Target, a DUF7253 domain-containing protein: MARFYGIVGFGNTVEVRPGVMEDVIVEKPYYGDVLRPARSFEQGEKVISDVTASNRISVVADDYANENVFAIRFVEWKGVLWSVSNVEEQRPRLIFRLGEVYNGPRAPAPDSGDE

Starting binder, a nanobody (VHH): QVQLQESGGGLVQAGGSLTLSCAVSGLSISLYDMGWFRQAPGKEREFVAAINGRIEFSYYTDSVKGRFTISRDNAKNTVFLQMNSLKPEDTAVYYCAAFGPSATLREIVRGEADYWGQGTQVTVSS

Predicted complex (target, then binder):
């Protein structure tokens, strides 16, 4: 198992106008492990390249992650934000199955431009 | 006005199966977390299952894991509870509930829902 350290994004859906909902994202870093990838092997000469294993990321959950698991949006892994397709709880861990590349909103940038 | 209407309850023998439905009007279930609760006579209402509105994530109380499956059909705006391997202790009135889009897991498990259905009776005979 490889170690994991990355950003996990949680959404908070708010009404910005009557009937109009918008996601406000909270991002927090988590430690954990990259779980065994789904087995991808070929016998013979073919290159194993396109078997898309849904990677699973196990994080050590804090109170925030446990409280907000229903609001998960993405996990950062290998410099890419991945949507989450499935969650499994195995206390004290949350296990995220990564889905497609996440193209939704991010948390606002830190206030670094003015100061 | 939001309405949650449960159906599918009834009398069934132990080991049997039932499917409960919760037809929802006045809100879109794809924007809410949806849950099922139950209340046996003389007991407090207890959490059974919840399904996330956005992703494939469902959460179950321990006593129903492996036997019950919560699901949804966004096109019909309907939530389901498939109950298999029913036991007499599953006898209760079952309620559908809808939670606002920012509900925490604790709020869901405690039944702090924005909307409730009227309930449907499930009776499991031994």
């Amino acid at each position: 198992m490889a170690r994991f350290y990355g950003i996990v994004g949680f959404g908070n859906t708010v009404e910005v106008r009557p009937g109009v909902m918008e996601d406000v994202i909270v991002e927090k870093p988590y430690y954990g492990d990259v779980l065994r990838p789904a087995r991808s092997f070929e016998q013979g000469e073919k290159v194993i390249s396109d078997v898309t294993a849904s990677n699973r990321i196990s994080v050590v959950a804090d109170d925030y992650a446990n409280e907000n698991v229903f609001a998960i949006r993405f996990v950062e892994w290998k410099g890419v934000l991945w949507s989450v397709s499935n969650v499994e709880e195995q206390r004290p861990r949350l296990i995220f199955r990564l889905g497609e590349v996440y193209n939704g909103p991010r948390a606002p940038a830190p206030d670094s431009g003015d100061e | 006005q939001v309405q949650l209407q449960e159906s599918g309850g009834g009398l069934v023998q132990a080991g049997g199966s039932l499917t409960l439905s919760c037809a929802v009007s006045g809100l879109s279930i794809s924007l809410y977390d949806m849950g099922w609760f139950r209340q046996a006579p003389g007991k407090e209402r207890e959490f059974v299952a919840a399904i996330n509105g956005r992703i494939e994530f469902s959460y179950y109380t321990d006593s129903v894991k492996g036997r019950f499956t919560i699901s949804r059909d966004n096109a019909k705006n309907t939530v389901f509870l498939q109950m298999n391997s029913l036991k007499p202790e599953d006898t209760a009135v079952y309620y559908c509930a809808a939670f606002g889009p920012s509900a925490t897991l604790r709020e869901i498990v405690r039944g702090e829902a924005d909307y409730w259905g009227q309930g449907t009776q499930v009776t499991v005979s031994s």

The site centred on a helical stretch of the target that carried Glu67, Val69 and Phe70. Beside it lay Ile72 and strand residues including Asn12, Thr13, Asp23, Arg73 and Val84 through Val87. Side chains from all three of the nanobody's CDR loops gathered around Phe70, while CDR2 also reached Ser85 and CDR3 reached Glu67 and Asn12. Residues are numbered sequentially along each chain, without an antibody numbering scheme.

Nothing was measured: every structure and every effect on binding was predicted by a model. Each mutant was built on the current lead, initially the starting binder, and compared with it.

## Mutant 1: D33W

The binder's Asp33, in CDR1, rested against the target's Phe70. D33W was predicted to weaken the association, and the change was discarded. No reliable complex emerged, so the cause was uncertain, but the large indole may not have fitted the crowded space around Phe70.

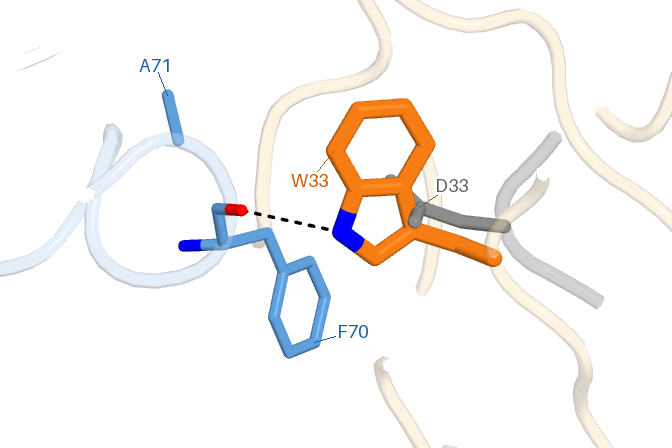
D33W beside target Phe70 and Ala71, with the old side chain gray, the new one orange and target residues blue, as in all close-ups. Dashes in these pictures mark polar contacts in a single prediction; the text counts only contacts that most of the models share.

## Mutant 2: S102H

Ser102, in CDR3, hydrogen-bonded to the target's Asn12 and the backbone of Thr13. With S102H in the sequence, predicted affinity was about the same, and serine stayed. Histidine gave up those bonds and leaned on Asn12. Either the bonds were worth little or the new packing offset their loss.

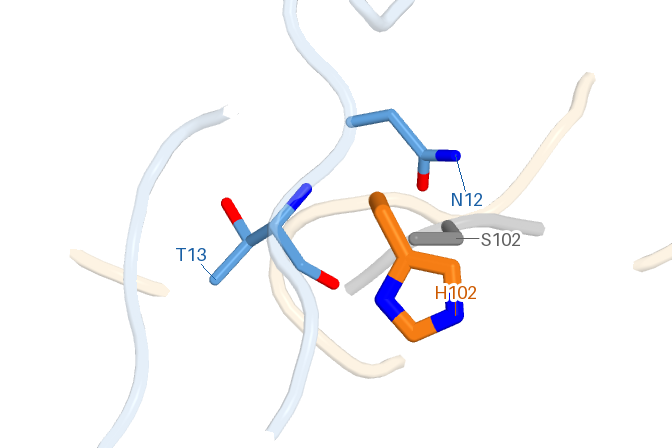
S102H near target Asn12 and Thr13.

## Mutant 3: A50V+T104S+I108V

Ala50 in CDR2 and Ile108 in CDR3 both touched the target's Phe70, while Thr104 in CDR3 hydrogen-bonded to and packed against Glu67. The binder carrying A50V+T104S+I108V showed a loss of computed affinity and was set aside. It could not be placed on the target with confidence. Adding bulk on one side of Phe70 and removing it on another may have spoiled the fit, but no single change could be blamed.

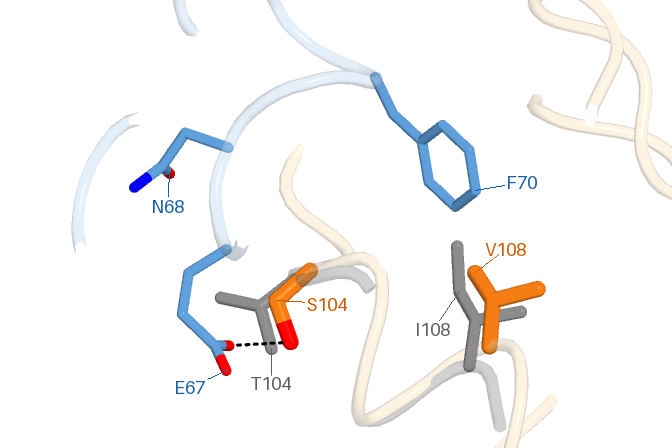
T104S and I108V with target Glu67, Asn68 and Phe70.

## Mutant 4: R54V+E56N+F57L

In CDR2, Arg54 formed a salt bridge with the target's Asp23 but lay against the like-charged Arg73. Glu56 paired its backbone with Ser85, and Phe57 covered Val69, Phe70 and Val87. With R54V+E56N+F57L, the binder was predicted to hold the target about as firmly, so the current lead stood.

The binder shifted. Val54 touched Arg73, Asn56 only grazed Ser85, and Leu57 lay on Phe70 and Val84 through Val87. The binder's Ser58 took over the pairing with Ser85 and Ile55 met Ile72 and Arg73, while Leu105 lost its backbone bond to Glu67. Gains and losses apparently balanced.

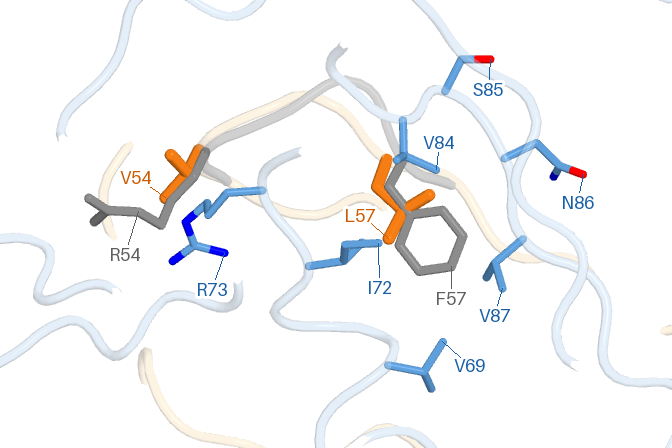
F57L and R54V near target Val69, Ile72, Arg73 and Val84 through Val87, with the old binder laid onto the new pose.

## Mutant 5: I55F

Ile55, in CDR2, only brushed the target's Ile72, Val84, Ser85 and Val87. In the I55F mutant, predicted binding was greatly enhanced, and it became the current lead. Phenylalanine packed against all those residues, probably because its ring spanned a largely hydrophobic patch that isoleucine underfilled. The neighbouring Glu56 gained contact with the target's Asn86 and a backbone bond to Val87, and the backbone of the binder's Arg106 bonded to Glu67.

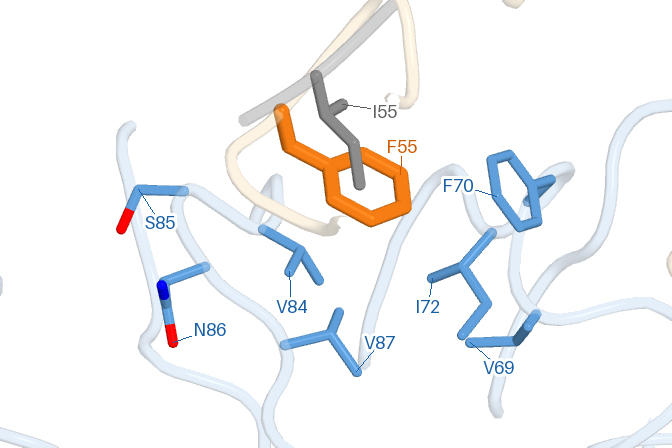
I55F among target Val69, Phe70, Ile72 and Val84 through Val87.

## Mutant 6: N52A

Asn52, in CDR2, touched the target's Phe70 and hydrogen-bonded to its backbone. Relative to the current lead, N52A greatly strengthened the modelled association and was carried forward. Alanine lost the bond but kept the packing, and the binder's Phe55 now reached Phe70 too. Removing a polar amide, which is costly to bury, may have let the hydrophobic surfaces close together.

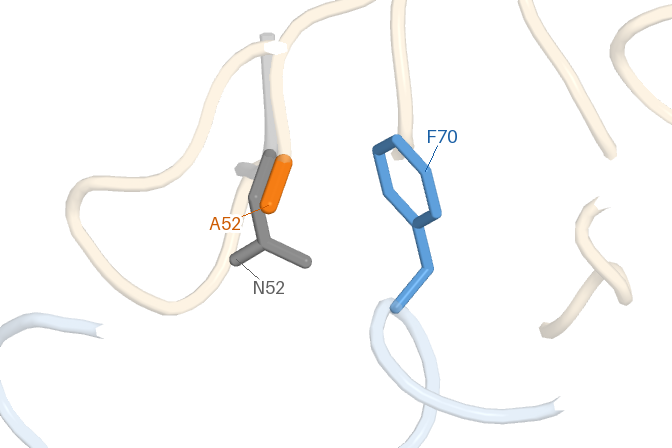
N52A against target Phe70.

## Mutant 7: F57Y

The binder's Phe57 lay across the target's Val69, Phe70 and Val87. Once F57Y was in the sequence, expected affinity was essentially unchanged, and the change was not adopted. Tyrosine kept the packing and added a hydrogen bond to the target's Glu89, while Phe55 picked up contact with Val84. The new bond may have done little more than replace bonds to water.

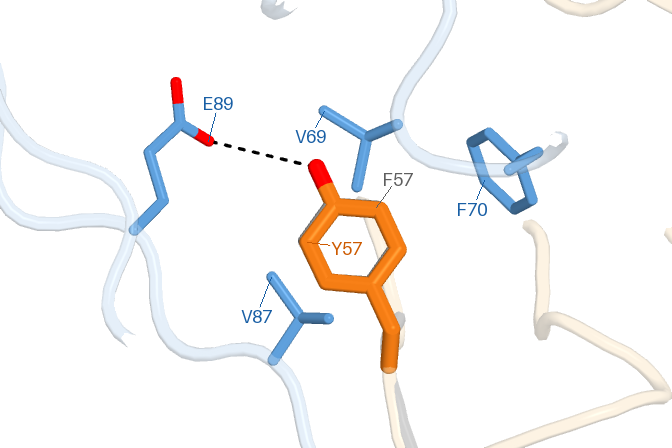
F57Y with target Val69, Phe70, Val87 and Glu89.

## Mutant 8: E56G+F57M+S102R

The binder's Glu56 made backbone bonds to the target's Ser85 and Val87 and bonded to Asn86. Phe57 covered Val69, Phe70 and Val87, and Ser102 engaged Asn12 and Thr13. The binder carrying E56G+F57M+S102R showed a large loss of predicted affinity and was dropped. No dependable binding mode was found. Glycine could have loosened the paired backbone, methionine lacked the flat ring, and arginine could have been repelled by the target's Arg73, but these effects were not separated.

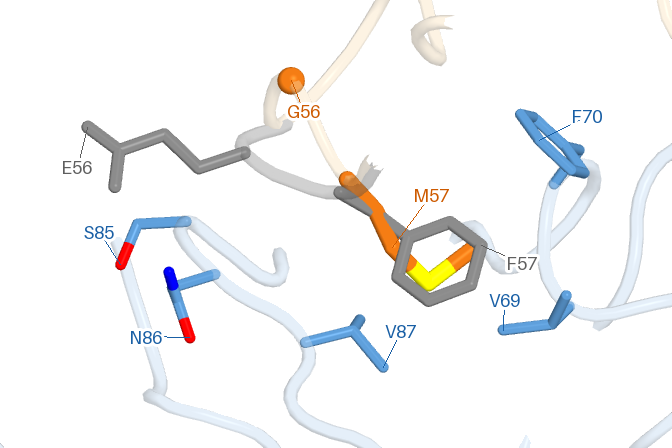
F57M and E56G near target Val69, Phe70 and Ser85 through Val87, with the mutant laid onto the earlier design's pose.

## Mutant 9: R106K

Arg106, in CDR3, packed against the target's Glu67 and bonded to it through the backbone. With R106K, the modelled binder held the target about as firmly, and arginine was retained. Lysine reproduced both contacts, and the neighbouring Leu105 gained a backbone bond to Glu67. A long, positive side chain of either kind seemed to serve.

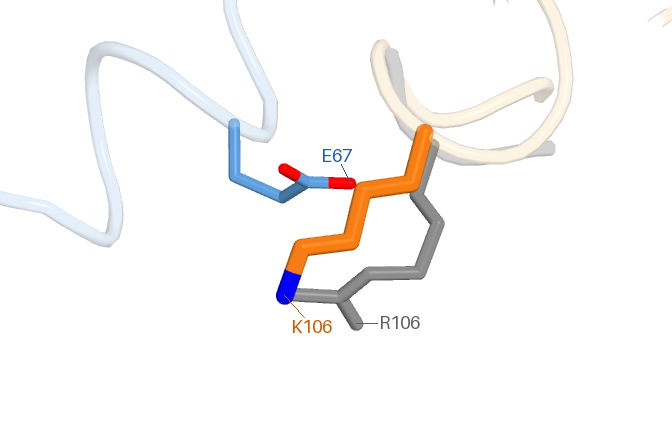
R106K beside target Glu67.

## Mutant 10: I108D

The binder's Ile108 formed part of the wall around the target's Phe70. In the I108D mutant, computed binding was greatly diminished, so isoleucine stayed. The model found no trustworthy complex. Aspartate probably both removed hydrophobic contact and put a poorly hydrated charge against the aromatic ring.

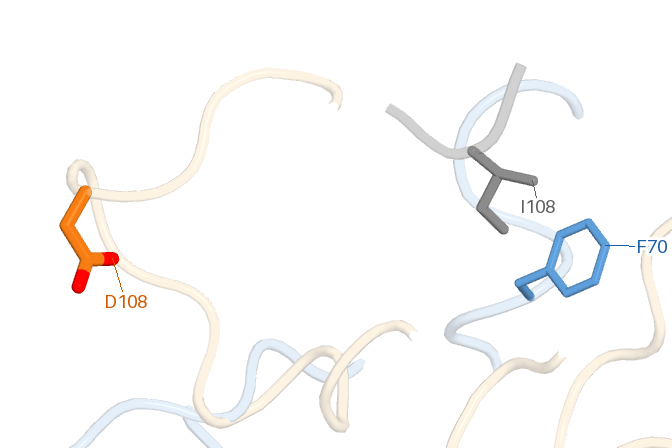
I108D near target Phe70, with the mutant laid onto the earlier design's pose.

## Mutant 11: D33N+F57Y+S102N

The binder's Asp33 touched the target's Phe70, Phe57 covered Val69, Phe70 and Val87, and Ser102 met Asn12 and Thr13. D33N+F57Y+S102N was predicted to strengthen the association, and this mutant became the current lead.

Asn33 kept the Phe70 contact without a charge, and Tyr57 again bonded to Glu89. Asn102 packed on Gly11 and Asn12 and hydrogen-bonded to Thr13, Asp23 and Arg73, as suits an amide that both donates and accepts. The binder's Pro101 traded contact with Thr13 for a backbone bond to Arg73, and Phe55 added Val69 and Val84. Because F57Y alone had been neutral, the asparagines were plausible contributors, although neither was tested singly.

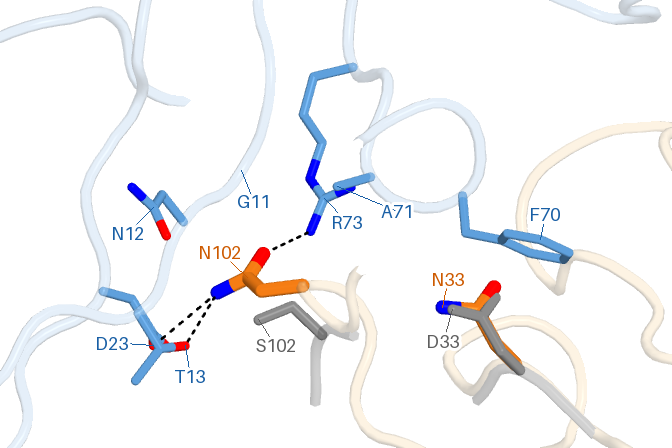
S102N and D33N with target Gly11 through Thr13, Asp23, Phe70, Ala71 and Arg73.

## Mutant 12: F55T

The binder's Phe55 now touched the target's Val69, Phe70, Ile72, Val84, Ser85 and Val87. With F55T in place, predicted affinity was far lower, and phenylalanine was kept. Threonine reached only Val84 and Val87, the adjacent Glu56 lost its bonds to Asn86 and Val87, and Tyr57 stopped packing on Glu89. Together with the isoleucine comparison, this suggested that the ring both filled the patch and seated the neighbouring backbone.

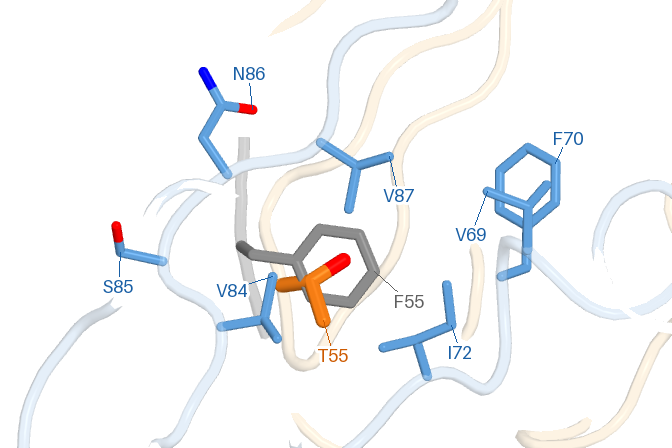
F55T among target Val69, Phe70, Ile72 and Val84 through Val87.

## Mutant 13: T104S

The binder's Thr104 hydrogen-bonded to and rested on the target's Glu67. The binder carrying T104S showed no appreciable change in computed affinity, and the current lead stood. Serine kept both contacts, so the methyl group appeared dispensable. This pointed toward A50V or I108V as the trouble in mutant 3, although the background had since changed.

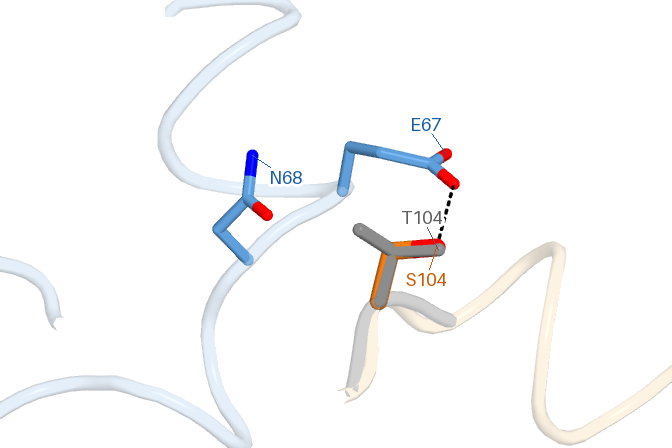
T104S beside target Glu67 and Asn68.

## Mutant 14: N33Y+Y57I+L105T

The binder's Asn33 touched the target's Phe70, Tyr57 spanned Val69, Phe70, Val87 and Glu89, and Leu105 in CDR3 packed and paired its backbone with Glu67. With N33Y+Y57I+L105T, the binder was expected to hold the target much less firmly, and the changes were discarded.

The binder moved on the target. Tyr33 still touched Phe70, and Thr105 bonded to the backbone of Asn66, Glu67 and Val69. However, Ile57 slid toward Ile72 and Val84, giving up Val69 and Glu89, and Phe55 left Val69 and Phe70. The new hydrogen bonds apparently could not repay the disrupted aromatic packing, though the responsible change was unknown.

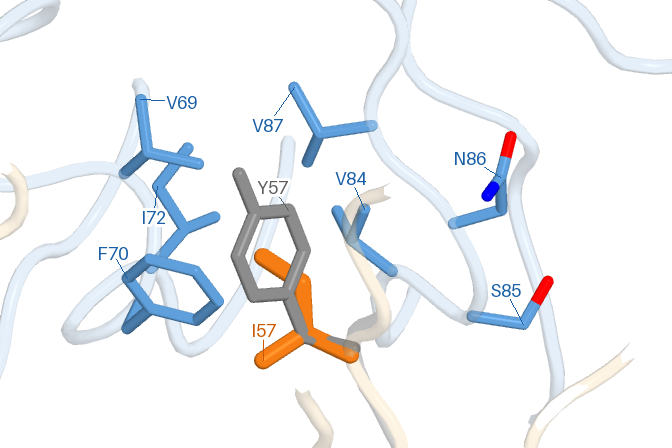
Y57I near target Val69, Phe70, Ile72 and Val84 through Val87, with the old binder laid onto the new pose.

## Mutant 15: R54A

The binder's Arg54 lay against the target's Arg73, no longer bridging to Asp23. In the R54A mutant, predicted binding was preserved, and the change was not taken up. Alanine barely reached Val84, and Phe55 lost contact with Val69. Relief of charge repulsion may have cancelled the lost packing.

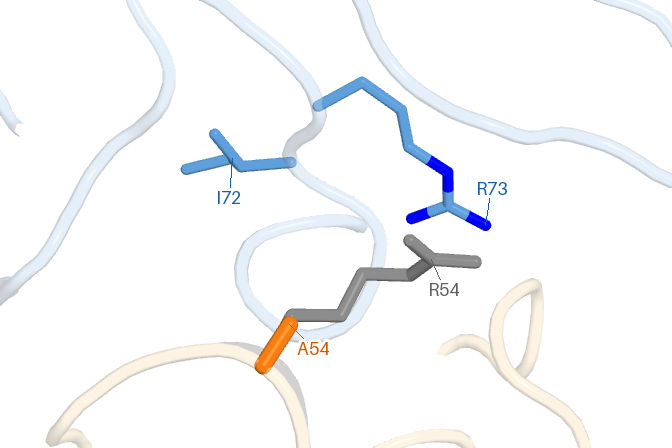
R54A near target Ile72 and Arg73.

## The resulting design

Mutant 11 was the best overall. It carried D33N+N52A+I55F+F57Y+S102N, gave a confidently modelled interface, and was predicted to bind far better than the starting nanobody.

Final sequence: QVQLQESGGGLVQAGGSLTLSCAVSGLSISLYNMGWFRQAPGKEREFVAAIAGRFEYSYYTDSVKGRFTISRDNAKNTVFLQMNSLKPEDTAVYYCAAFGPNATLREIVRGEADYWGQGTQVTVSS

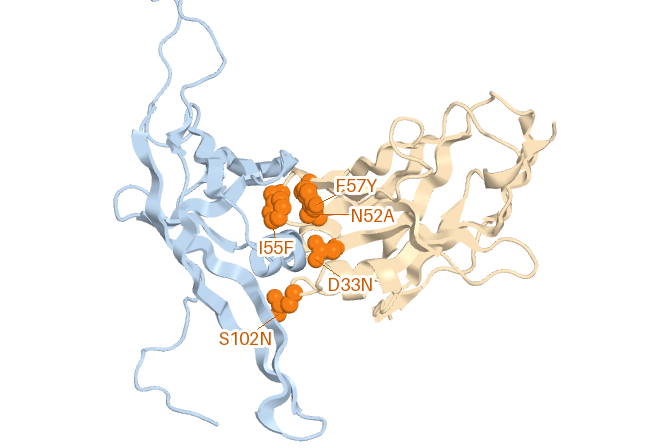
The whole final complex, with the target pale blue, the binder pale orange and side chains that differ from the start as orange spheres.

The predictions favored a close, uncharged enclosure for the target's Phe70 and the hydrophobic patch of Val69, Ile72, Val84 and Val87. The clearest preferences in the binder were a large aromatic ring at 55, a small nonpolar residue at 52 and a hydrophobic side chain at 108. Phenylalanine or tyrosine served at 57, Ala50 and Tyr59 completed the enclosure, and the backbone at 56 paired with the target's Ser85 and Val87.

At the polar edges, the best design placed asparagine at 102 toward the target's Thr13, Asp23 and Arg73, and a hydroxyl at 104 toward Glu67, while 54 and 106 tolerated substitution. The predictions argued against tryptophan at 33, a small polar residue at 55, aspartate at 108, and combinations that drew Phe55 away from Phe70, even when they added hydrogen bonds.